Side-chain replacements in a minibinder against the HTH-type transcriptional repressor NanR

Target sequence, NanR: MKPVSRADVAYLSLRQAIVEQALVPGTKLPEDALAAHFGVSRTLIRAALARLANEGLIDTGNKRTATVARPSREEAKAVFDVRRCLEVEVVRLVAQNWQPQFAALLEDHVRAEEATLGAGSAKLELRIASEFHLLLAQLTGNPLMERYVSEVVSRCSLILAVHGHEPSQECGMREHRTLIEALRKRDAVRAQQLMRDHLEALEARSLVHPPDEGPADVVEILGRYSAAFASADQPVARPRAATGTSREAAAKRTRKR

Starting binder sequence: DELQLRQATNIFDIVAQSADKNPKKAIKFLEKFYKRLKKEGDESYKPLIDKIKSYLEELKKRA

Backbone model:
């Protein structure tokens, strides 16, 4: 069991809440309220927010109050360009250096994706599907690859929140299984093509429409997340899901016939 | 090594969080997962295995 400082709890709680879209794009992150909630100094909160800003998850801008990032469509395309560059190489390396124990790790993950499919939390479905990509990066054994893939995958959670809707992950999950088959055969060329096609499909789904924004109580939301990280030996409390509706209806209303 | 235990812990956390709407799916997965971890895991897995067993018992009472 690893020790987790209160500053690490603050960073991890904010990060998880942002990635799971419990804290929606544009949400203000007031330092005083966060410091009081986590029981840490404002200096430690600023350090956590700086880490999140470096990961592209919040905007600090020139203003004092940080907000959850709202990536533009241009930023989204740039993120997917980097994802293709990194993750096509990730699967080449995993195929080239394939080890039998990788199969069990990847199969456990996809089975968990299946178990969460249609279970009433689109946010958790997205989270576990995205973490398949992080697992692949970890299997390269390259900590820089893992760090950079983690950053761009986390940004894609915000891209989906701003520009997409919460679709079923069933197609992505089947694509993950097909990729595992190619990796087990050590077929690097096929694995690369499958990852390219997968990321193209993800990009298309991520750039559909703006999301509906709900009200946010930052402190109430973070309470569920901070408890989970502070208690490393306990099951994670279920987070209260943010109720989101697609902005598709609002965006599709034409002003005139 | 440590990746395997960390991944298993994360998988349990996510499946447990998703269990409310379809506890039968979660039970089916966690029973297989529990048995595999007991068979293949070393002693470092014992805290996780105990958590999964306790959670499964509680979830089955609700289902």
């Amino acid at each position: 069991m690893k020790p987790v400082s209160r500053a690490d709890v603050a960073y991890l709680s904010l990060r998880q809440a942002i990635v799971e879209q419990a804290l929606v794009p544009g949400t203000k992150l007031p330092e005083d309220a966060l410091a009081a909630h986590f029981g840490v100094s404002r200096t430690l909160i600023r350090a956590a927010l700086a880490r999140l800003a470096n990961e592209g998850l919040i905007d600090t801008g020139n203003k004092r109050t940080a907000t959850v990032a709202r990536p533009s469509r241009e930023e989204a395309k740039a993120v997917f360009d980097v994802r293709r560059c990194l993750e096509v190489e990730v699967v080449r390396l995993v195929a080239q250096n394939w080890q039998p124990q990788f199969a069990a790790l990847l199969e456990d993950h996809v089975r968990a994706e299946e178990a969460t499919l249609g279970a009433g939390s689109a946010k958790l479905e997205l989270r576990i599907a995205s973490e398949f990509h992080l697992l692949l990066a970890q299997l390269t054994g390259n900590p820089l690859m893992e760090r950079y893939v983690s950053e761009v995958v986390s940004r894609c959670s915000l891209i989906l929140a701003v520009h997409g809707h919460e679709p079923s992950q069933e197609c992505g999950m089947r694509e993950h299984r097909t990729l595992i088959e190619a990796l087990r055969k050590r077929d690097a060329v096929r694995a690369q093509q499958l990852m390219r096609d997968h990321l193209e499909a993800l990009e298309a789904r991520s750039l559909v429409h703006p999301p509906d924004e709900g009200p946010a109580d930052v402190v109430e939301i973070l309470g569920r997340y901070s408890a989970a990280f502070a208690s490393a030996d306990q099951p994670v409390a279920r987070p209260r899901a943010a109720t989101g509706t697609s902005r598709e209806a609002a965006a599709k209303r034409t002003r005139k016939r | 090594d440590e990746l395997q235990l960390r991944q298993a812990t994360n998988i349990f956390d996510i499946v447990a969080q998703s269990a409310d709407k379809n506890p039968k799916k979660a039970i089916k997965f966690l029973e297989k997962f529990y048995k595999r971890l007991k068979k293949e895991g070393d002693e470092s897995y014992k805290p996780l295995i105990d958590k999964i067993k306790s959670y499964l018992e509680e979830l089955k009472k609700r289902a």

All structures and binding effects described here were computed, and experiments might show otherwise.

The first design changed binder Ile14 to Thr, Phe29 to Ala and Lys51 to Leu. Ile14, on helix 1, had rested against target Arg127 and Ile128, and Phe29, on helix 2, against target Arg111, Ala112 and Ala115; Lys51, on helix 3, had no lasting contact. The modelled interaction got weaker, so the starting sequence remained the baseline. Thr14 met target Leu124 and Ile128, Ala29 only grazed Ala115, and Leu51 stayed clear. Loss of hydrophobic surface was a likely cause.

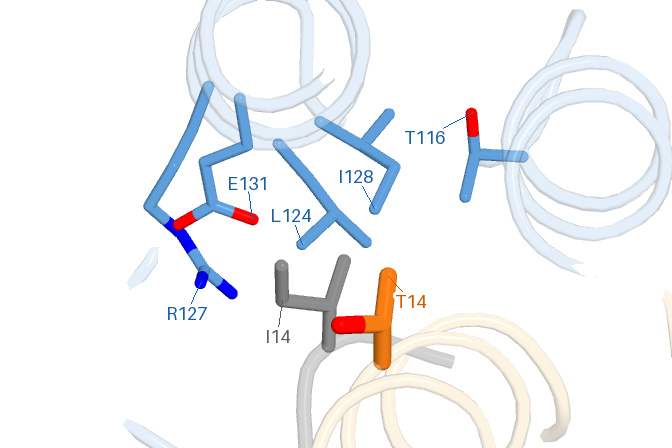
Ile14 to Thr near target Leu124, Arg127 and Ile128, with the old side chain gray, the new one orange and target residues blue. The close-ups each come from a single predicted structure, whose polar contacts are dashed; the text follows the consensus of the predictions, so the two can differ.

Next, binder Ile11, which lay against target Asp108 and Ala112, was changed to Thr, alongside Asp20 to Tyr and Lys51 to His outside the interface. The combination was predicted to be strongly deleterious. Thr11 hardly reached those residues, the binder shifted, and its Gln7 lost a hydrogen bond to the target Leu105 backbone. A small polar side chain may have seated helix 1 poorly.

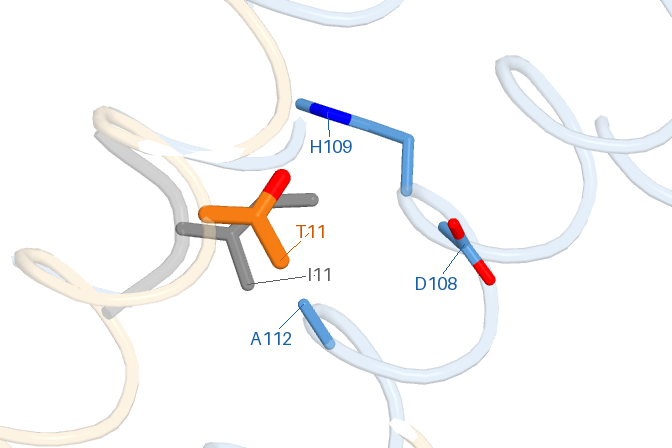
Ile11 to Thr beside target Asp108, His109 and Ala112.

The third design combined Ile14 to Arg, beside target Arg127 and Ile128, with Lys32 to His, at a helix 2 position without a steady partner. The modelled interaction got stronger, and this design became the baseline. Arg14 kept the old packing and formed a salt bridge with target Glu131, while His32 leaned on target Arg111. Binder Gln7 switched its hydrogen bond to target His109. Together these gains apparently outweighed placing a positive charge near target Arg127.

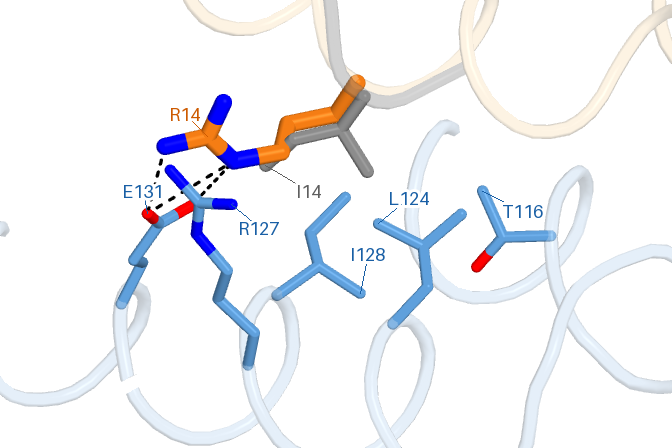
Ile14 to Arg among target Arg127, Ile128 and Glu131.

Leu3 to Glu, Arg6 to Lys and Arg36 to Lys were then made in the binder. Leu3 had contacted target Gln138, which Arg6 only brushed, and Arg36 had formed a salt bridge with target Asp108. These replacements were expected to reduce affinity sharply. The binder could not be placed reliably, so no contacts were available to explain the loss.

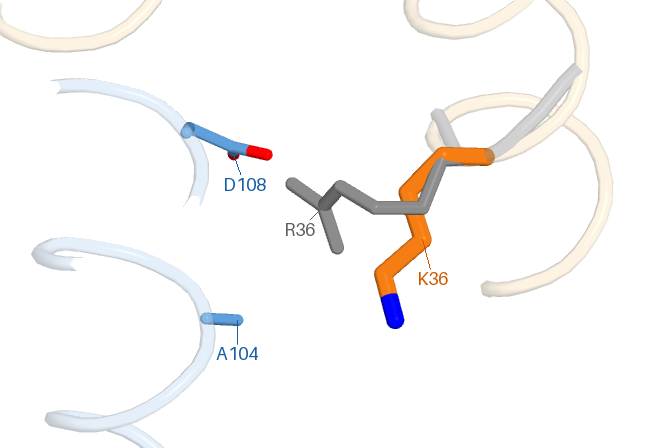
Arg36 to Lys near target Ala104 and Asp108, with the variant laid onto the baseline pose.

Another design paired Arg6 to Lys, at the fringe of target Gln138, with Lys25 to Leu, where the lysine had hydrogen-bonded to the target Leu117 backbone. The pair was predicted to destabilize the complex severely. Again the binding position was uncertain. A leucine side chain cannot donate a hydrogen bond, which may have mattered, although Lys6 was common to both unplaced designs.

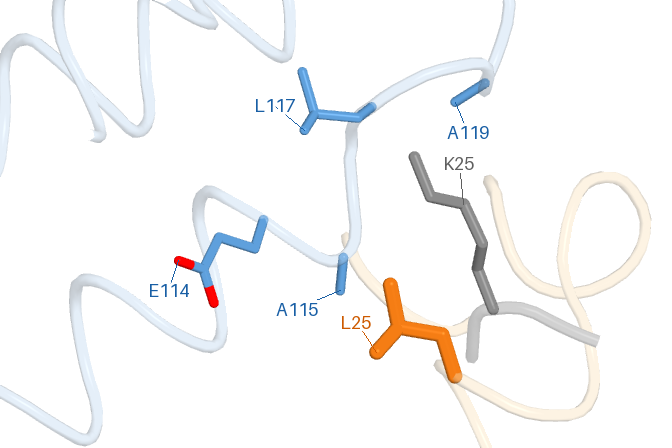
Lys25 to Leu near target Glu114, Ala115 and Leu117.

Helix 1 of the binder next received Gln7 to His, Asn10 to Met and Ser18 to Ala. Gln7 had touched target Leu105 and Leu135 and hydrogen-bonded to His109; Asn10 had hydrogen-bonded to target Glu131, and Ser18 had adjoined target Thr116. The set was predicted to be beneficial and was carried into the baseline. His7 kept the glutamine's contacts and also packed against target His109, Met10 lay along Glu131, and Ala18 stayed on Thr116. Binder Ile11, Arg14 and Val15 gained packing too, suggesting a closer fit along the helix.

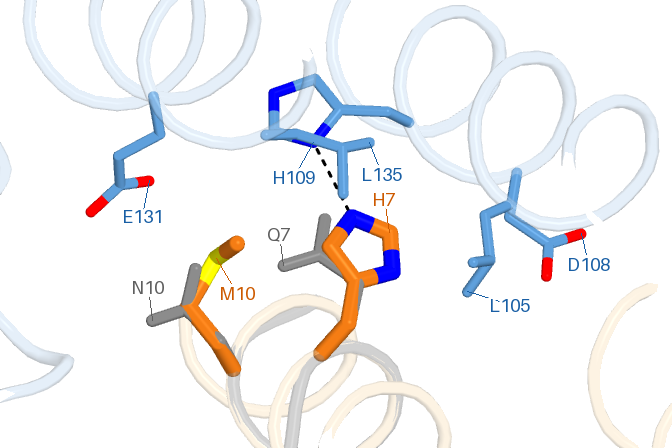
Gln7 to His and Asn10 to Met near target Leu105, His109, Glu131 and Leu135, with the old binder laid onto the new pose.

The seventh design carried Ala18 to Phe, Lys25 to Gln and Phe29 to Leu. The old residues had engaged, respectively, target Thr116, Ala115 with the Leu117 backbone, and the patch of Arg111, Ala112 and Ala115. A much weaker modelled interaction resulted. Phe18 reached more of the target, including Ala119 and Leu124, but Gln25 lacked the backbone hydrogen bond, Leu29 lost Ala115, and binder Val15 left target Ala112 and Ala115. The bulky new ring may have propped the helix away.

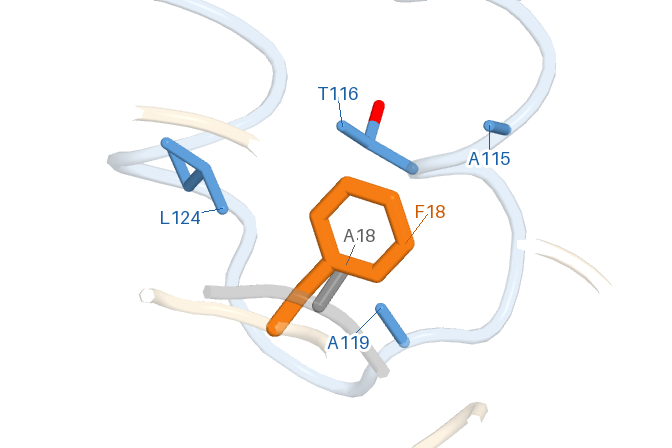
Ala18 to Phe among target Ala115, Thr116, Ala119 and Leu124.

Binder Arg6 to Ala, Lys21 to Arg and Phe33 to Ile followed. Arg6 by now had no steady contact, Lys21 touched target Ala119, and Phe33 touched target Asp108. The predicted effect was neutral, and the baseline was retained. Arg21 and Ile33 kept the same partners, suggesting some latitude at these positions.

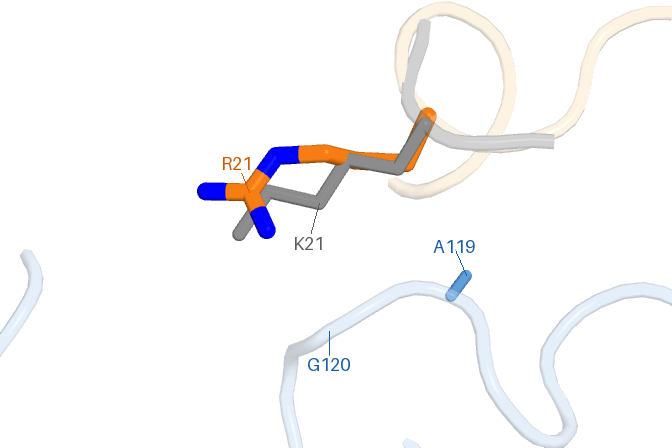
Lys21 to Arg beside target Ala119 and Gly120.

On helix 2, Phe29 to Tyr was combined with Arg36 to Glu. Phe29 had covered target Arg111, Ala112 and Ala115, and Arg36 had paired with target Asp108. This design was expected to hurt binding greatly. Tyr29 preserved the packing and added a hydrogen bond to the Asp108 backbone, whereas Glu36 disengaged. Exchanging a salt bridge for like charges seemed the likelier cause, though the tyrosine was not tested alone.

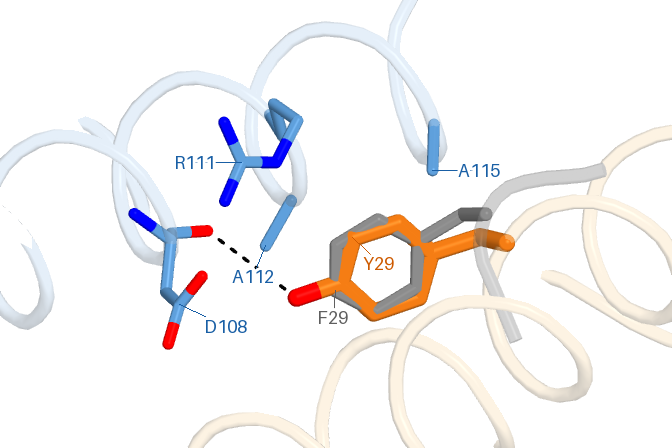
Phe29 to Tyr over target Asp108, Arg111, Ala112 and Ala115.

The tenth design introduced Ile11 to Leu, at a contact with target His109 and Ala112, and Ala18 to Ser, at a contact with target Thr116. The modelled interaction was essentially unchanged, and neither replacement was kept. Leu11 held both partners and added target Asp108, while Ser18 remained on Thr116. Leucine probably supplied the nonpolar bulk that threonine had lacked.

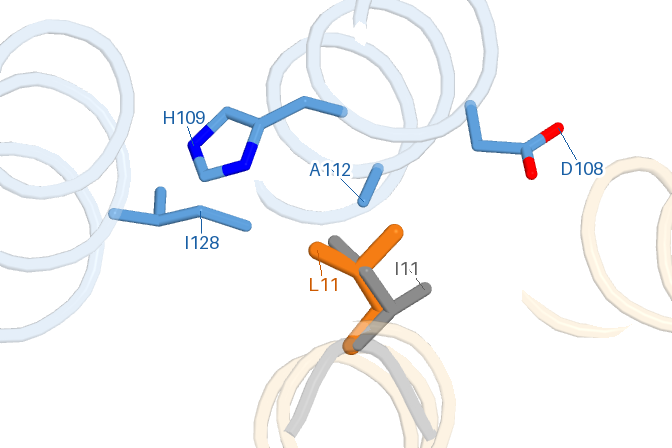
Ile11 to Leu near target Asp108, His109, Ala112 and Ile128.

His7 to Thr and Arg14 to Met were tested together. His7 had engaged target Leu105, His109 and Leu135; Arg14 had lain across target Leu124, Arg127 and Ile128 while pairing with Glu131. Affinity was expected to fall steeply. Thr7 lost both packing and hydrogen bonding with His109, and Met14 touched Glu131 without a complementary charge. Either missing polar interaction could have contributed.

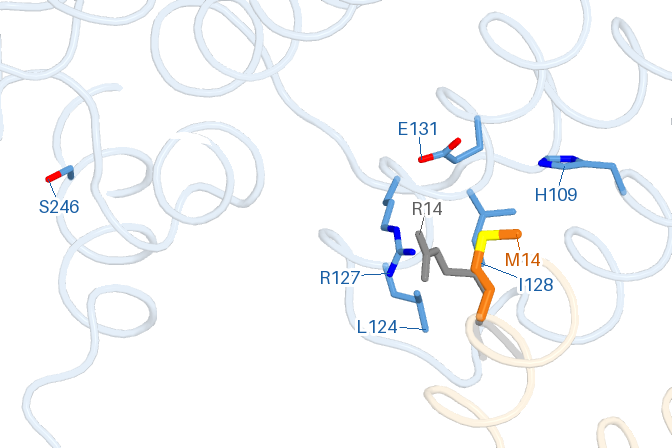
Arg14 to Met among target Leu124, Arg127, Ile128 and Glu131.

Binder Val15, which sat on target Ala112 and Ala115, was then changed to Asn, together with Arg36 to Lys at the salt bridge with target Asp108. Marked destabilization of the complex was predicted. The binder moved, and Asn15 only skimmed the two alanines and target Thr116. Lys36 kept the salt bridge, which pointed toward a mismatch between the polar amide and the alanine methyl groups, although Lys36 had also appeared in an earlier unfavorable design.

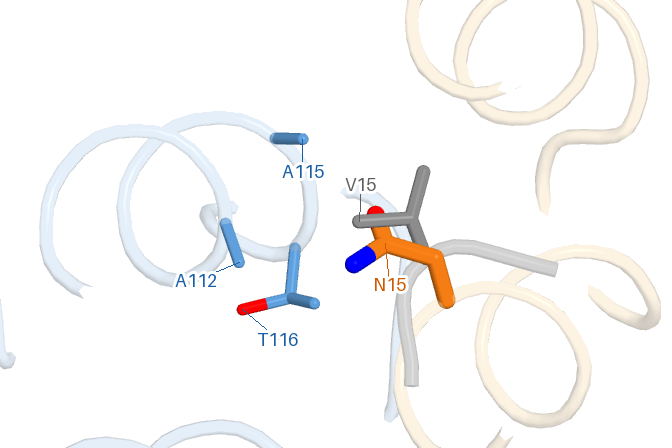
Val15 to Asn facing target Ala112, Ala115 and Thr116.

The thirteenth design restored starting residues through His7 to Gln and His32 to Lys. His7 had nestled among target Leu105, His109 and Leu135, and His32 had contacted target Arg111. The reversion was predicted to be deleterious. Gln7 still hydrogen-bonded to His109 but no longer packed against it, and Lys32 found no steady partner. Packing by one or both histidine rings therefore appeared useful.

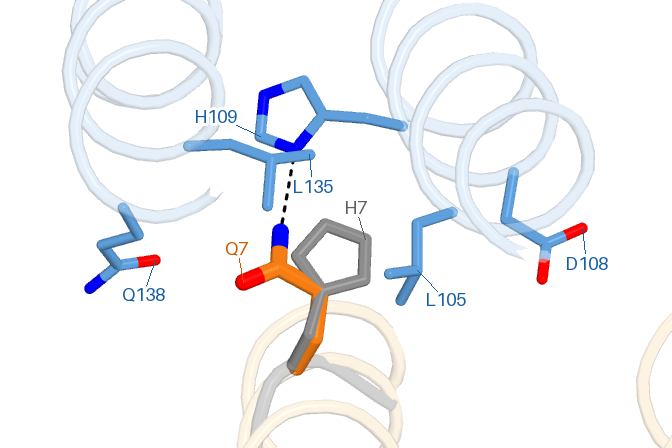
His7 to Gln near target Leu105, His109 and Leu135.

A further design comprised Arg6 to Tyr, Met10 to Val and Val15 to Leu. Arg6 had been free, Met10 had touched target Glu131, and Val15 had spanned target Ala112 and Ala115. These replacements were expected to reduce affinity. Tyr6 and Val10 made only glancing contact with target Gln138 and Glu131, respectively, and Leu15 lost Ala115. Side-chain length and shape seemed to matter beyond hydrophobicity alone.

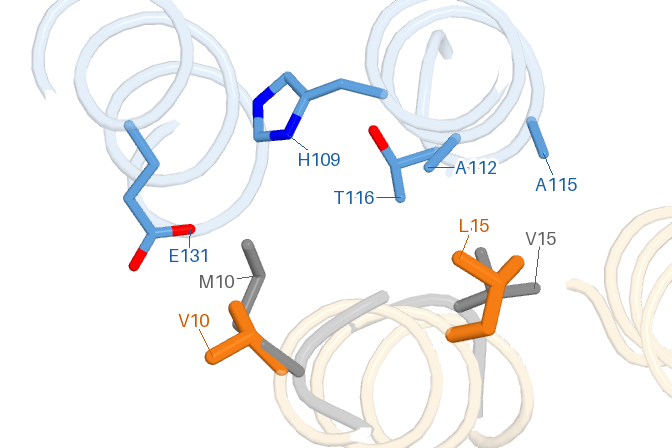
Val15 to Leu and Met10 to Val near target Ala112, Ala115 and Glu131.

Phe29 to Ile, over target Arg111, Ala112 and Ala115, was paired with Lys51 to Trp, away from the interface. The modelled interaction became weaker. Ile29 no longer reached Ala112, and Trp51 made no lasting contact. Binder Asn22 gained hydrogen bonds to the backbone of target Ala115 and Leu117, but these apparently did not make up for the broad aromatic ring.

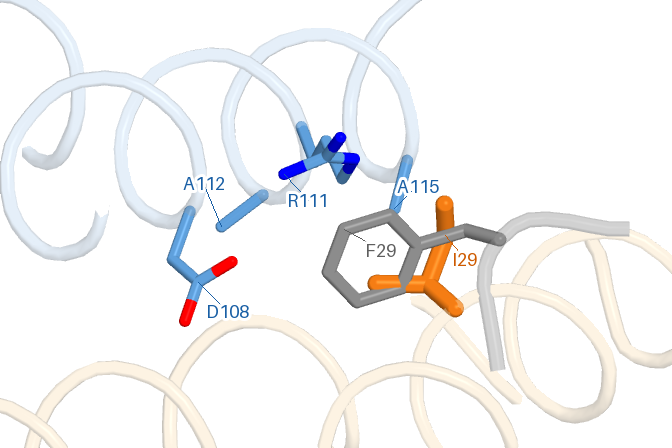
Phe29 to Ile over target Arg111, Ala112 and Ala115.

The best design overall was the sixth, which carried Gln7 to His, Asn10 to Met, Ile14 to Arg, Ser18 to Ala and Lys32 to His. Its interface was modelled with confidence, and its predicted interaction was much stronger than that of the starting binder.

Final binder sequence: DELQLRHATMIFDRVAQAADKNPKKAIKFLEHFYKRLKKEGDESYKPLIDKIKSYLEELKKRA

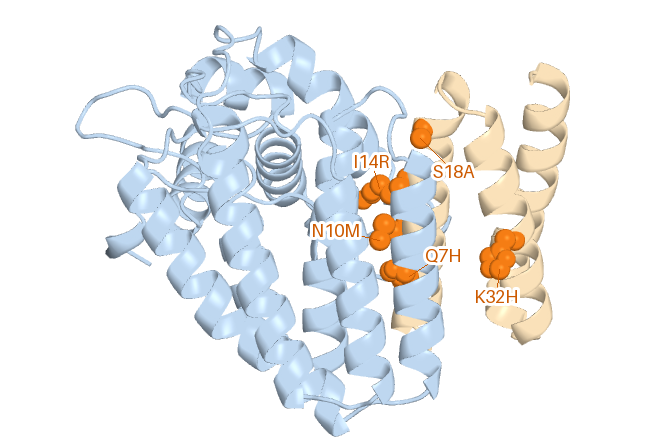
The final complex, with the target pale blue, the binder pale orange and side chains that differ from the start as orange spheres.

Because replacements were always grouped, preferences at single positions remained inferences. The predictions favored a nonpolar center over target Ala112 and Ala115, built from binder Ile or Leu at 11, Val at 15 and Phe at 29. Around it they favored polar anchors: Arg14 paired with target Glu131, Arg36 with target Asp108, His7 with target His109, and Lys25 with the target Leu117 backbone. Binder Met10, His32 and a small residue at 18 added packing, while positions 21 and 33 tolerated replacements of similar character. The predictions disfavored designs with polar residues at binder positions 11 or 15, bulk at 18, a nonaromatic residue at 29, an acid at 36, or loss of the polar anchors.